A minibinder against an Aliiglaciecola Roadblock/LAMTOR2 protein

The binder covers a surface made mostly of beta strands on a Roadblock/LAMTOR2 domain-containing protein from Aliiglaciecola. The strands display a mix of hydrophobic, polar and basic side chains, and the adjoining loops add several acidic ones.

The target sequence is: MDRIEQFFKGYATTLDQGLLVQLSDFSGKSLVFVTDDTKQICHSDAEIINVHETILKALQAGSVTKHVPKIIQSMRLSESVLFVKVRWDLYDQNEKLLFSCYCSYTLQTDEETLFKILVIVLDDEQKQLSELIKQFWN

The starting binder, with 69 residues, is: GDEVTVIDYRSRFDPNPDPDDPNIKAYEFVLVLEIDGKLKEITDIDYSDENGEVVDTEPTATEIDPEDQ

Nothing here is measured in a lab: every structure and outcome is a computed prediction. Each variant is built on the current lead, initially the starting binder, and compared with it. Edits always name binder residues.

The D46I variant is predicted to bind less well than the current lead. On binder strand 3, D46 forms a salt bridge with target K85, though it also lies near the like-charged target D123. Isoleucine packs against target K85 and Y102 instead, and the binder loses hydrogen bonds from T57 and the P59 backbone. The new packing apparently cannot replace the polar contacts.

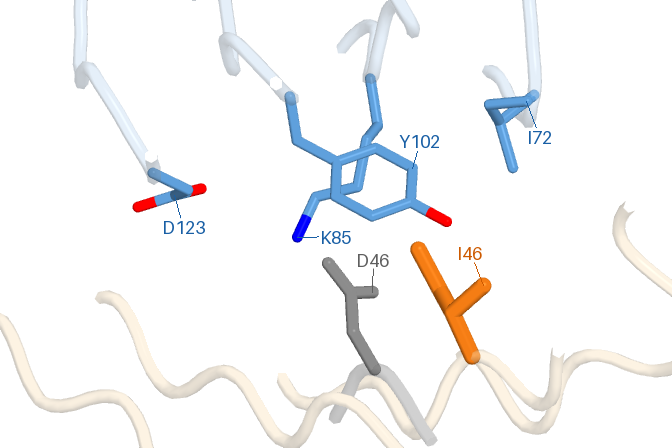
D46I, with the old side chain in gray, the new one in orange and target I72, K85, Y102 and D123 in blue. The close-ups each come from a single predicted structure, whose polar contacts are dashed; the text goes by what most predictions agree on, which may be fewer bonds.

As a result of I42Y, much predicted affinity is lost. I42, also on strand 3, rests against the hydrophobic target residues L77 and F83. The variant cannot be placed reliably on the target, so we can only infer that a large ring with a polar tip fits this patch poorly.

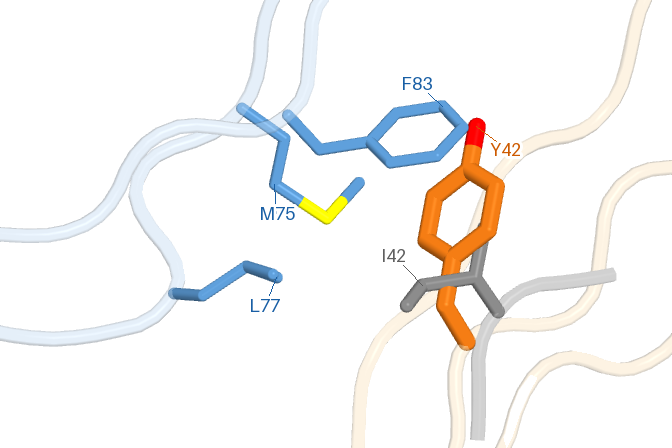
I42Y beside target M75, L77 and F83.

V54D, when placed in the current lead, leaves predicted binding about where it was. This loop position trades packing against target Y102 for a hydrogen bond to it, while bringing a negative charge near target E125. The gain and the costs may cancel, and valine stays.

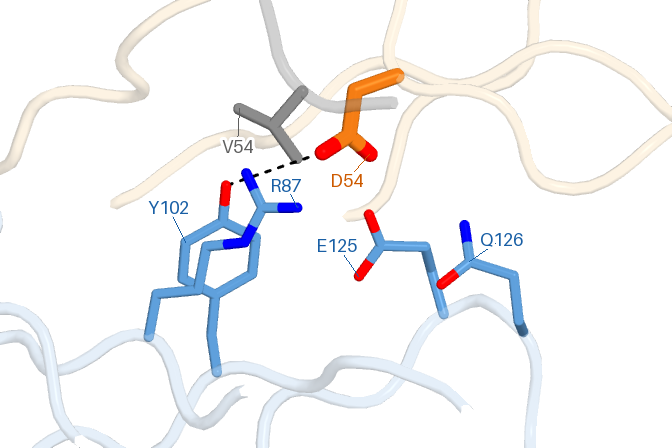
V54D with target R87, Y102, E125 and Q126.

I42L is expected to make the binder less potent than the current lead. Leucine keeps target F83 but touches target M75 in place of L77, and binder T57 and P59 lose hydrogen bonds. Since leucine and isoleucine are isomers, shape seems to matter here as well as hydrophobicity.

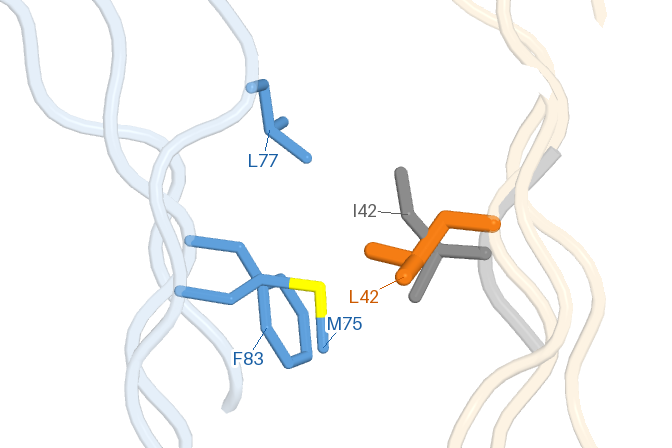
I42L beside target M75, L77 and F83.

The L33S variant's predicted binding falls far below that of the current lead. L33, on strand 2, only grazes target L77 and T106, yet serine leaves no dependable model of the complex. Such light contacts do not explain the drop; perhaps the leucine supports the binder's own fold.

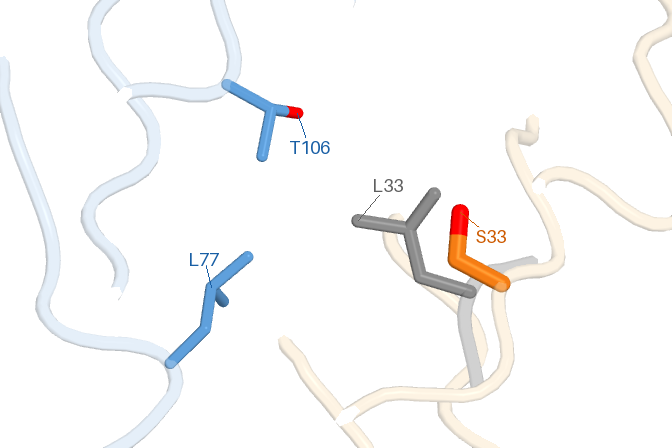
L33S with target L77 and T106.

With T62R, predicted affinity is gained. Neither threonine nor arginine makes a lasting target contact from this strand 4 position, and the binder's P59 backbone loses its hydrogen bond to target Q73. The contacts therefore do not explain the gain. T62R is carried forward in the current lead.

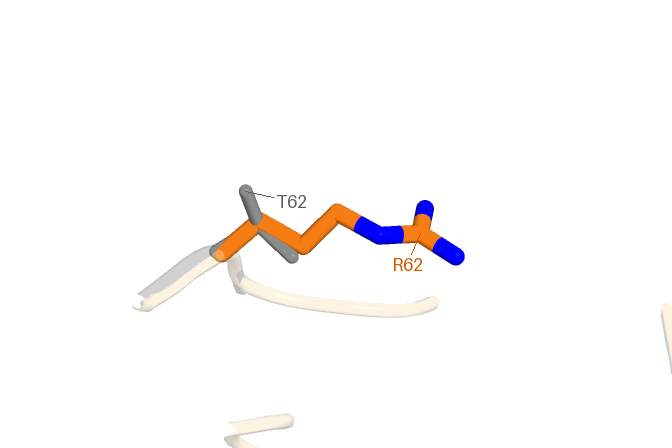
T62R, with no target residue close enough to be drawn.

Placing D56G in this new lead leaves modelled binding essentially unchanged. Position 56, on strand 4, does not steadily engage the target before or after the edit. Binder P59 loses its packing against target K85, at no evident cost. The edit is not kept.

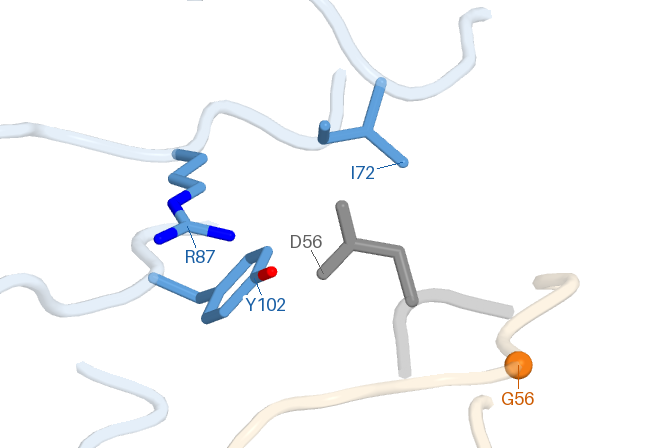
D56G with target I72, R87 and Y102.

D56Y is expected to leave the binder about as potent as the current lead. Tyrosine also finds no steady partner, although elsewhere binder F29 reaches target S104 and binder E53 pairs with target R87. With both glycine and tyrosine tolerated, this side chain seems to matter little, and aspartate stays.

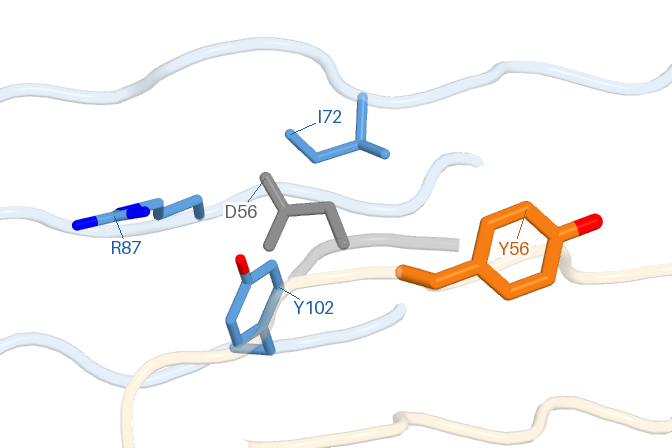
D56Y with target I72, R87 and Y102.

The V4W variant underperforms the current lead in predicted binding. On strand 1, V4 lies against target V81 and L118. Tryptophan keeps L118 and spreads to target S30, V32 and V119, but gives up V81. Touching more residues need not mean fitting better, and the compact valine probably suits this spot more closely.

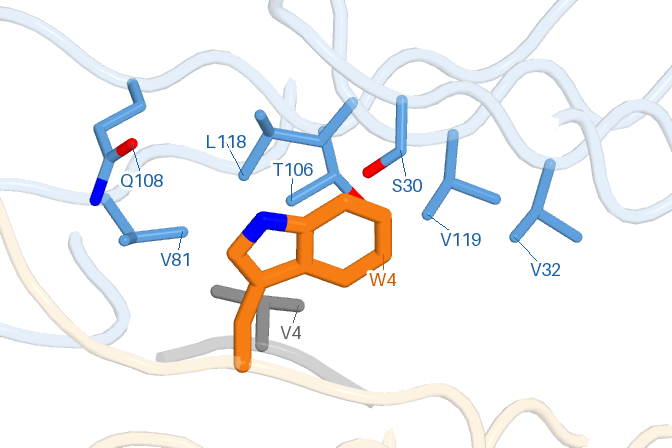
V4W among target S30, V32, V81, L118 and V119.

D44K brings a large loss of computed affinity. D44, on strand 3, packs against target K85 and forms a salt bridge with it, while sitting near target D123. Lysine might seem a good partner for D123, but the variant has no trustworthy bound arrangement. A likely reason is that attraction to K85 turns into repulsion.

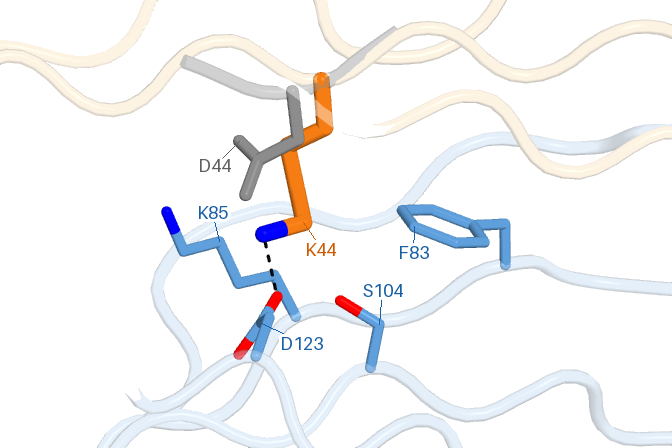
D44K with target F83, K85, S104 and D123.

S11A, introduced into the current lead, shifts predicted binding unfavorably. The serine on strand 1 hydrogen bonds to target D36, whereas alanine has no hydroxyl and merely brushes it. No other contact changes, which points to that hydrogen bond as the cause.

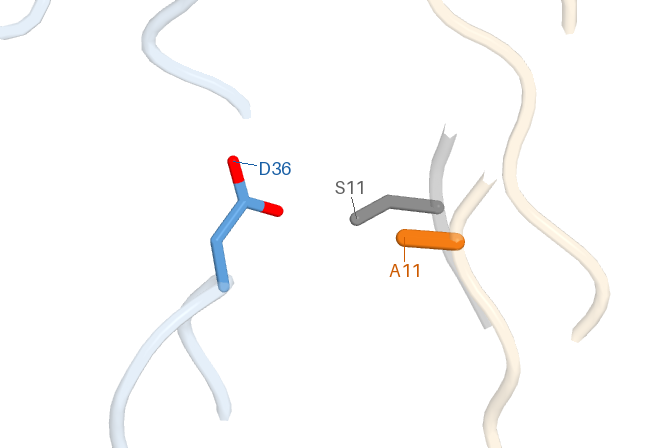
S11A beside target D36.

G52S is predicted to render the binder far less potent than the current lead. The backbone of this loop glycine hydrogen bonds to target Q126, and with serine the binder's placement becomes uncertain. Glycine may allow a backbone conformation or a close approach that even a small side chain hinders.

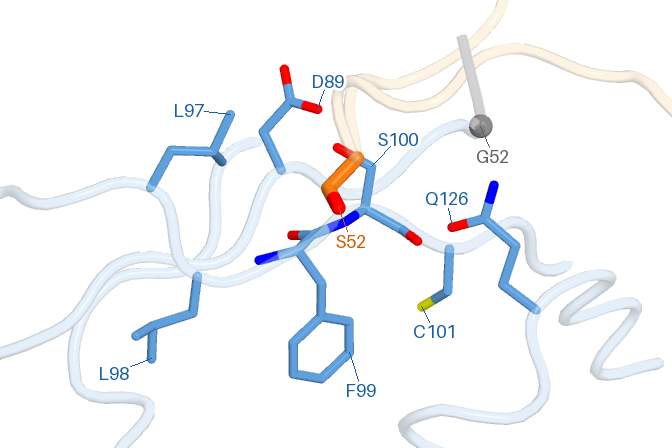
G52S laid onto the earlier design's pose, with target D89, L97 through C101, and Q126.

The D46P variant's modelled binding trails that of the current lead. Proline hardly reaches target K85, so the salt bridge disappears, and binder D44 also stops packing against that lysine. New contacts at binder V6, L31 and I42 do not compensate. Proline may distort the strand, but the lost charge is an explanation that also fits D46I.

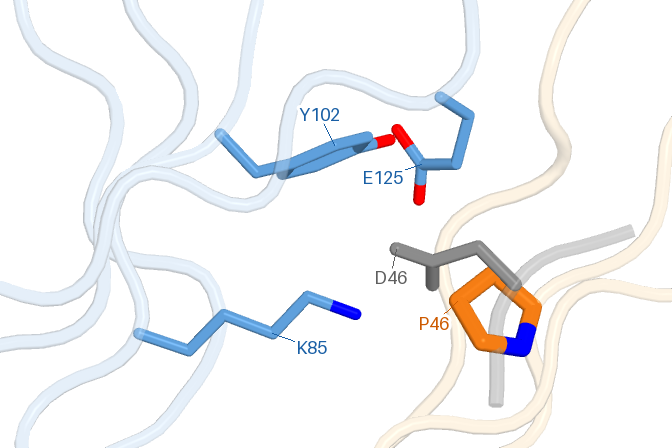
D46P with target K85, Y102 and E125.

As a result of F29S, predicted affinity is neither clearly gained nor lost. F29, on strand 2, contacts target F83, V121 and D123. Serine only skims D123, and binder Y9 loses a hydrogen bond to target D36. The ring seems to contribute less than its contacts suggest, though the lead retains it.

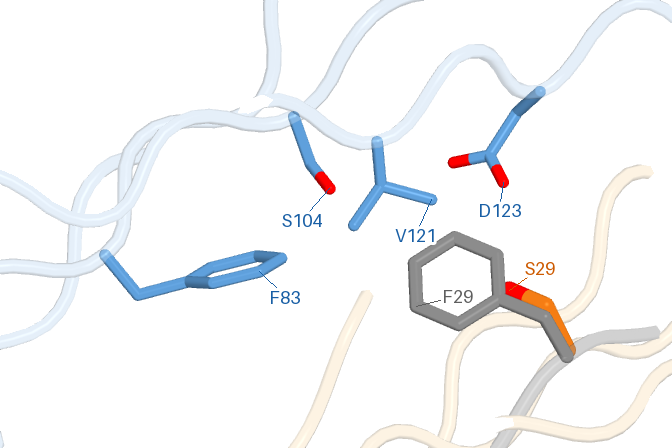
F29S with target F83, S104, V121 and D123.

V6L, when placed in the current lead, leaves computed binding much as it was. This strand 1 position keeps target V32 and exchanges target V119 for K39, while the binder's P59 backbone regains its hydrogen bond to target Q73. Either aliphatic side chain appears adequate, and valine stays.

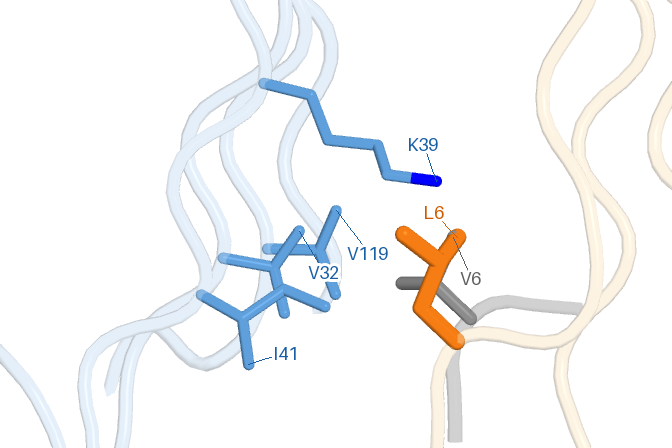
V6L among target V32, K39, I41 and V119.

F29I is expected to give a binder about as potent as the current lead. Isoleucine packs against target D123 but gives up F83 and V121. As with serine, losing the ring has little apparent cost, and the edit is not carried forward.

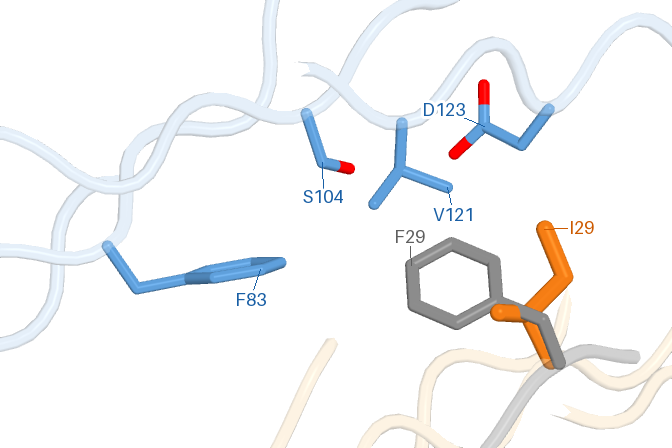
F29I with target F83, S104, V121 and D123.

The P59I variant's predicted binding outperforms that of the current lead. On strand 4, proline touches target Q73, F83 and K85. Isoleucine keeps these and adds target M75, which binder A61 no longer contacts. Farther away, the binder's V6 backbone hydrogen bonds to target K39, its F13 meets target E125, and its E53 pairs with target R87. Isoleucine favors strands and restores a backbone NH, so it may improve both the strand and its hydrophobic fit. P59I joins T62R in the current lead.

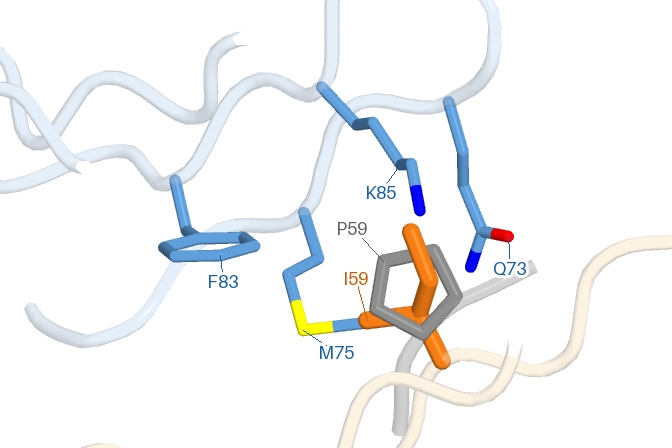
P59I with target Q73, M75, F83 and K85.

With T57I, modelled affinity neither rises nor falls appreciably. This strand 4 residue stays against target K85 but moves from target I72 to Y102. Binder S48 gains a hydrogen bond to target E125, while polar contacts from binder D2, V6 and E53 are lost. The changes may offset one another, and threonine stays.

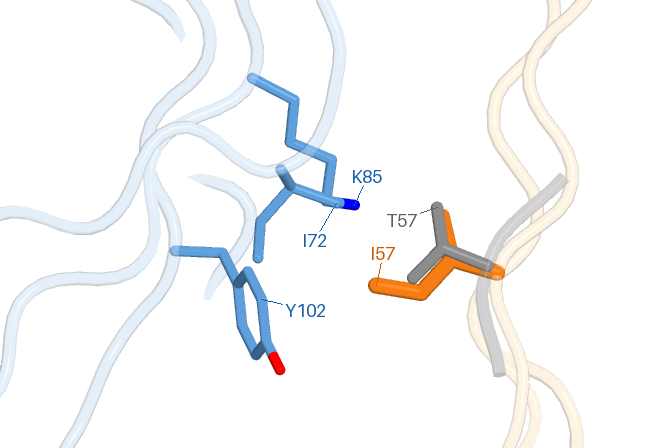
T57I with target I72, K85 and Y102.

K40F, placed in the current lead, shifts predicted binding sharply for the worse. K40, on strand 3, hydrogen bonds to the backbone of target L77, and the variant yields no reliable complex. A phenylalanine side chain cannot donate that bond, which suggests that this position needs a polar group even beside a hydrophobic target residue.

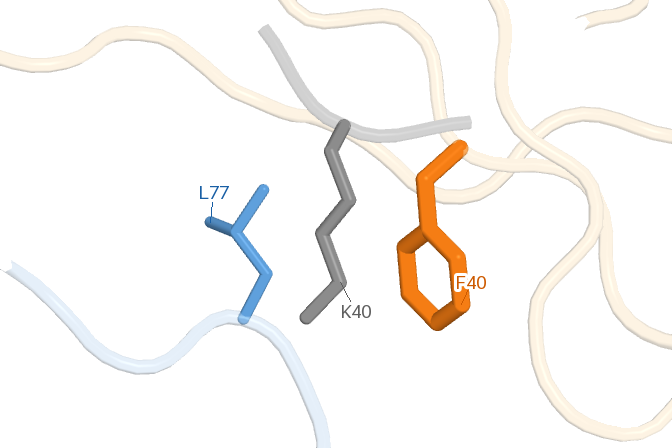
K40F beside target L77.

The best design overall is T62R+P59I, which is predicted to bind far better than the starting binder and has a confidently modelled interface.

Its sequence is: GDEVTVIDYRSRFDPNPDPDDPNIKAYEFVLVLEIDGKLKEITDIDYSDENGEVVDTEITAREIDPEDQ

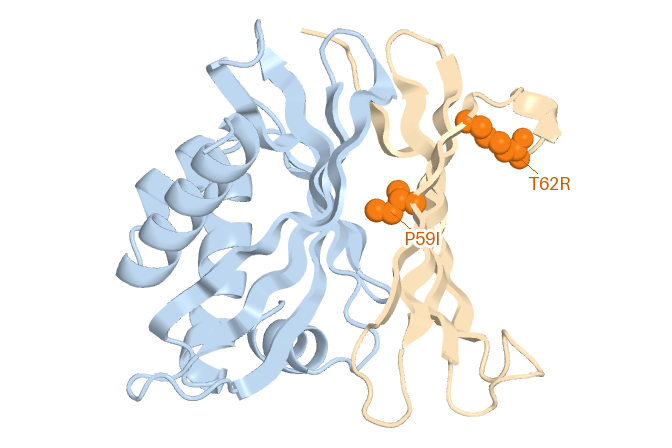
The final complex, with the target in pale blue, the binder in pale orange and the side chains from T62R+P59I as orange spheres.

Against this target, the predictions favor well-fitted aliphatic side chains over the patch formed by target M75, L77 and F83, specifically isoleucine at binder positions 42 and 59. On strand 1, they prefer valine to tryptophan at position 4 and accept valine or leucine at position 6. Around this packing, they favor binder D44 and D46 facing target K85, and hydrogen bonds from binder S11 to target D36, from binder K40 to the target L77 backbone, and from the binder G52 backbone to target Q126. Binder L33 and R62 are also favored, for reasons the contacts do not reveal.

Binder positions 29, 54, 56 and 57 tolerate the replacements tried. The predictions argue against removing or reversing the negative charges beside target K85, replacing binder S11 or K40 with nonpolar residues, putting large rings at positions 4 or 42, swapping I42 even for leucine, and placing serine at position 33 or 52.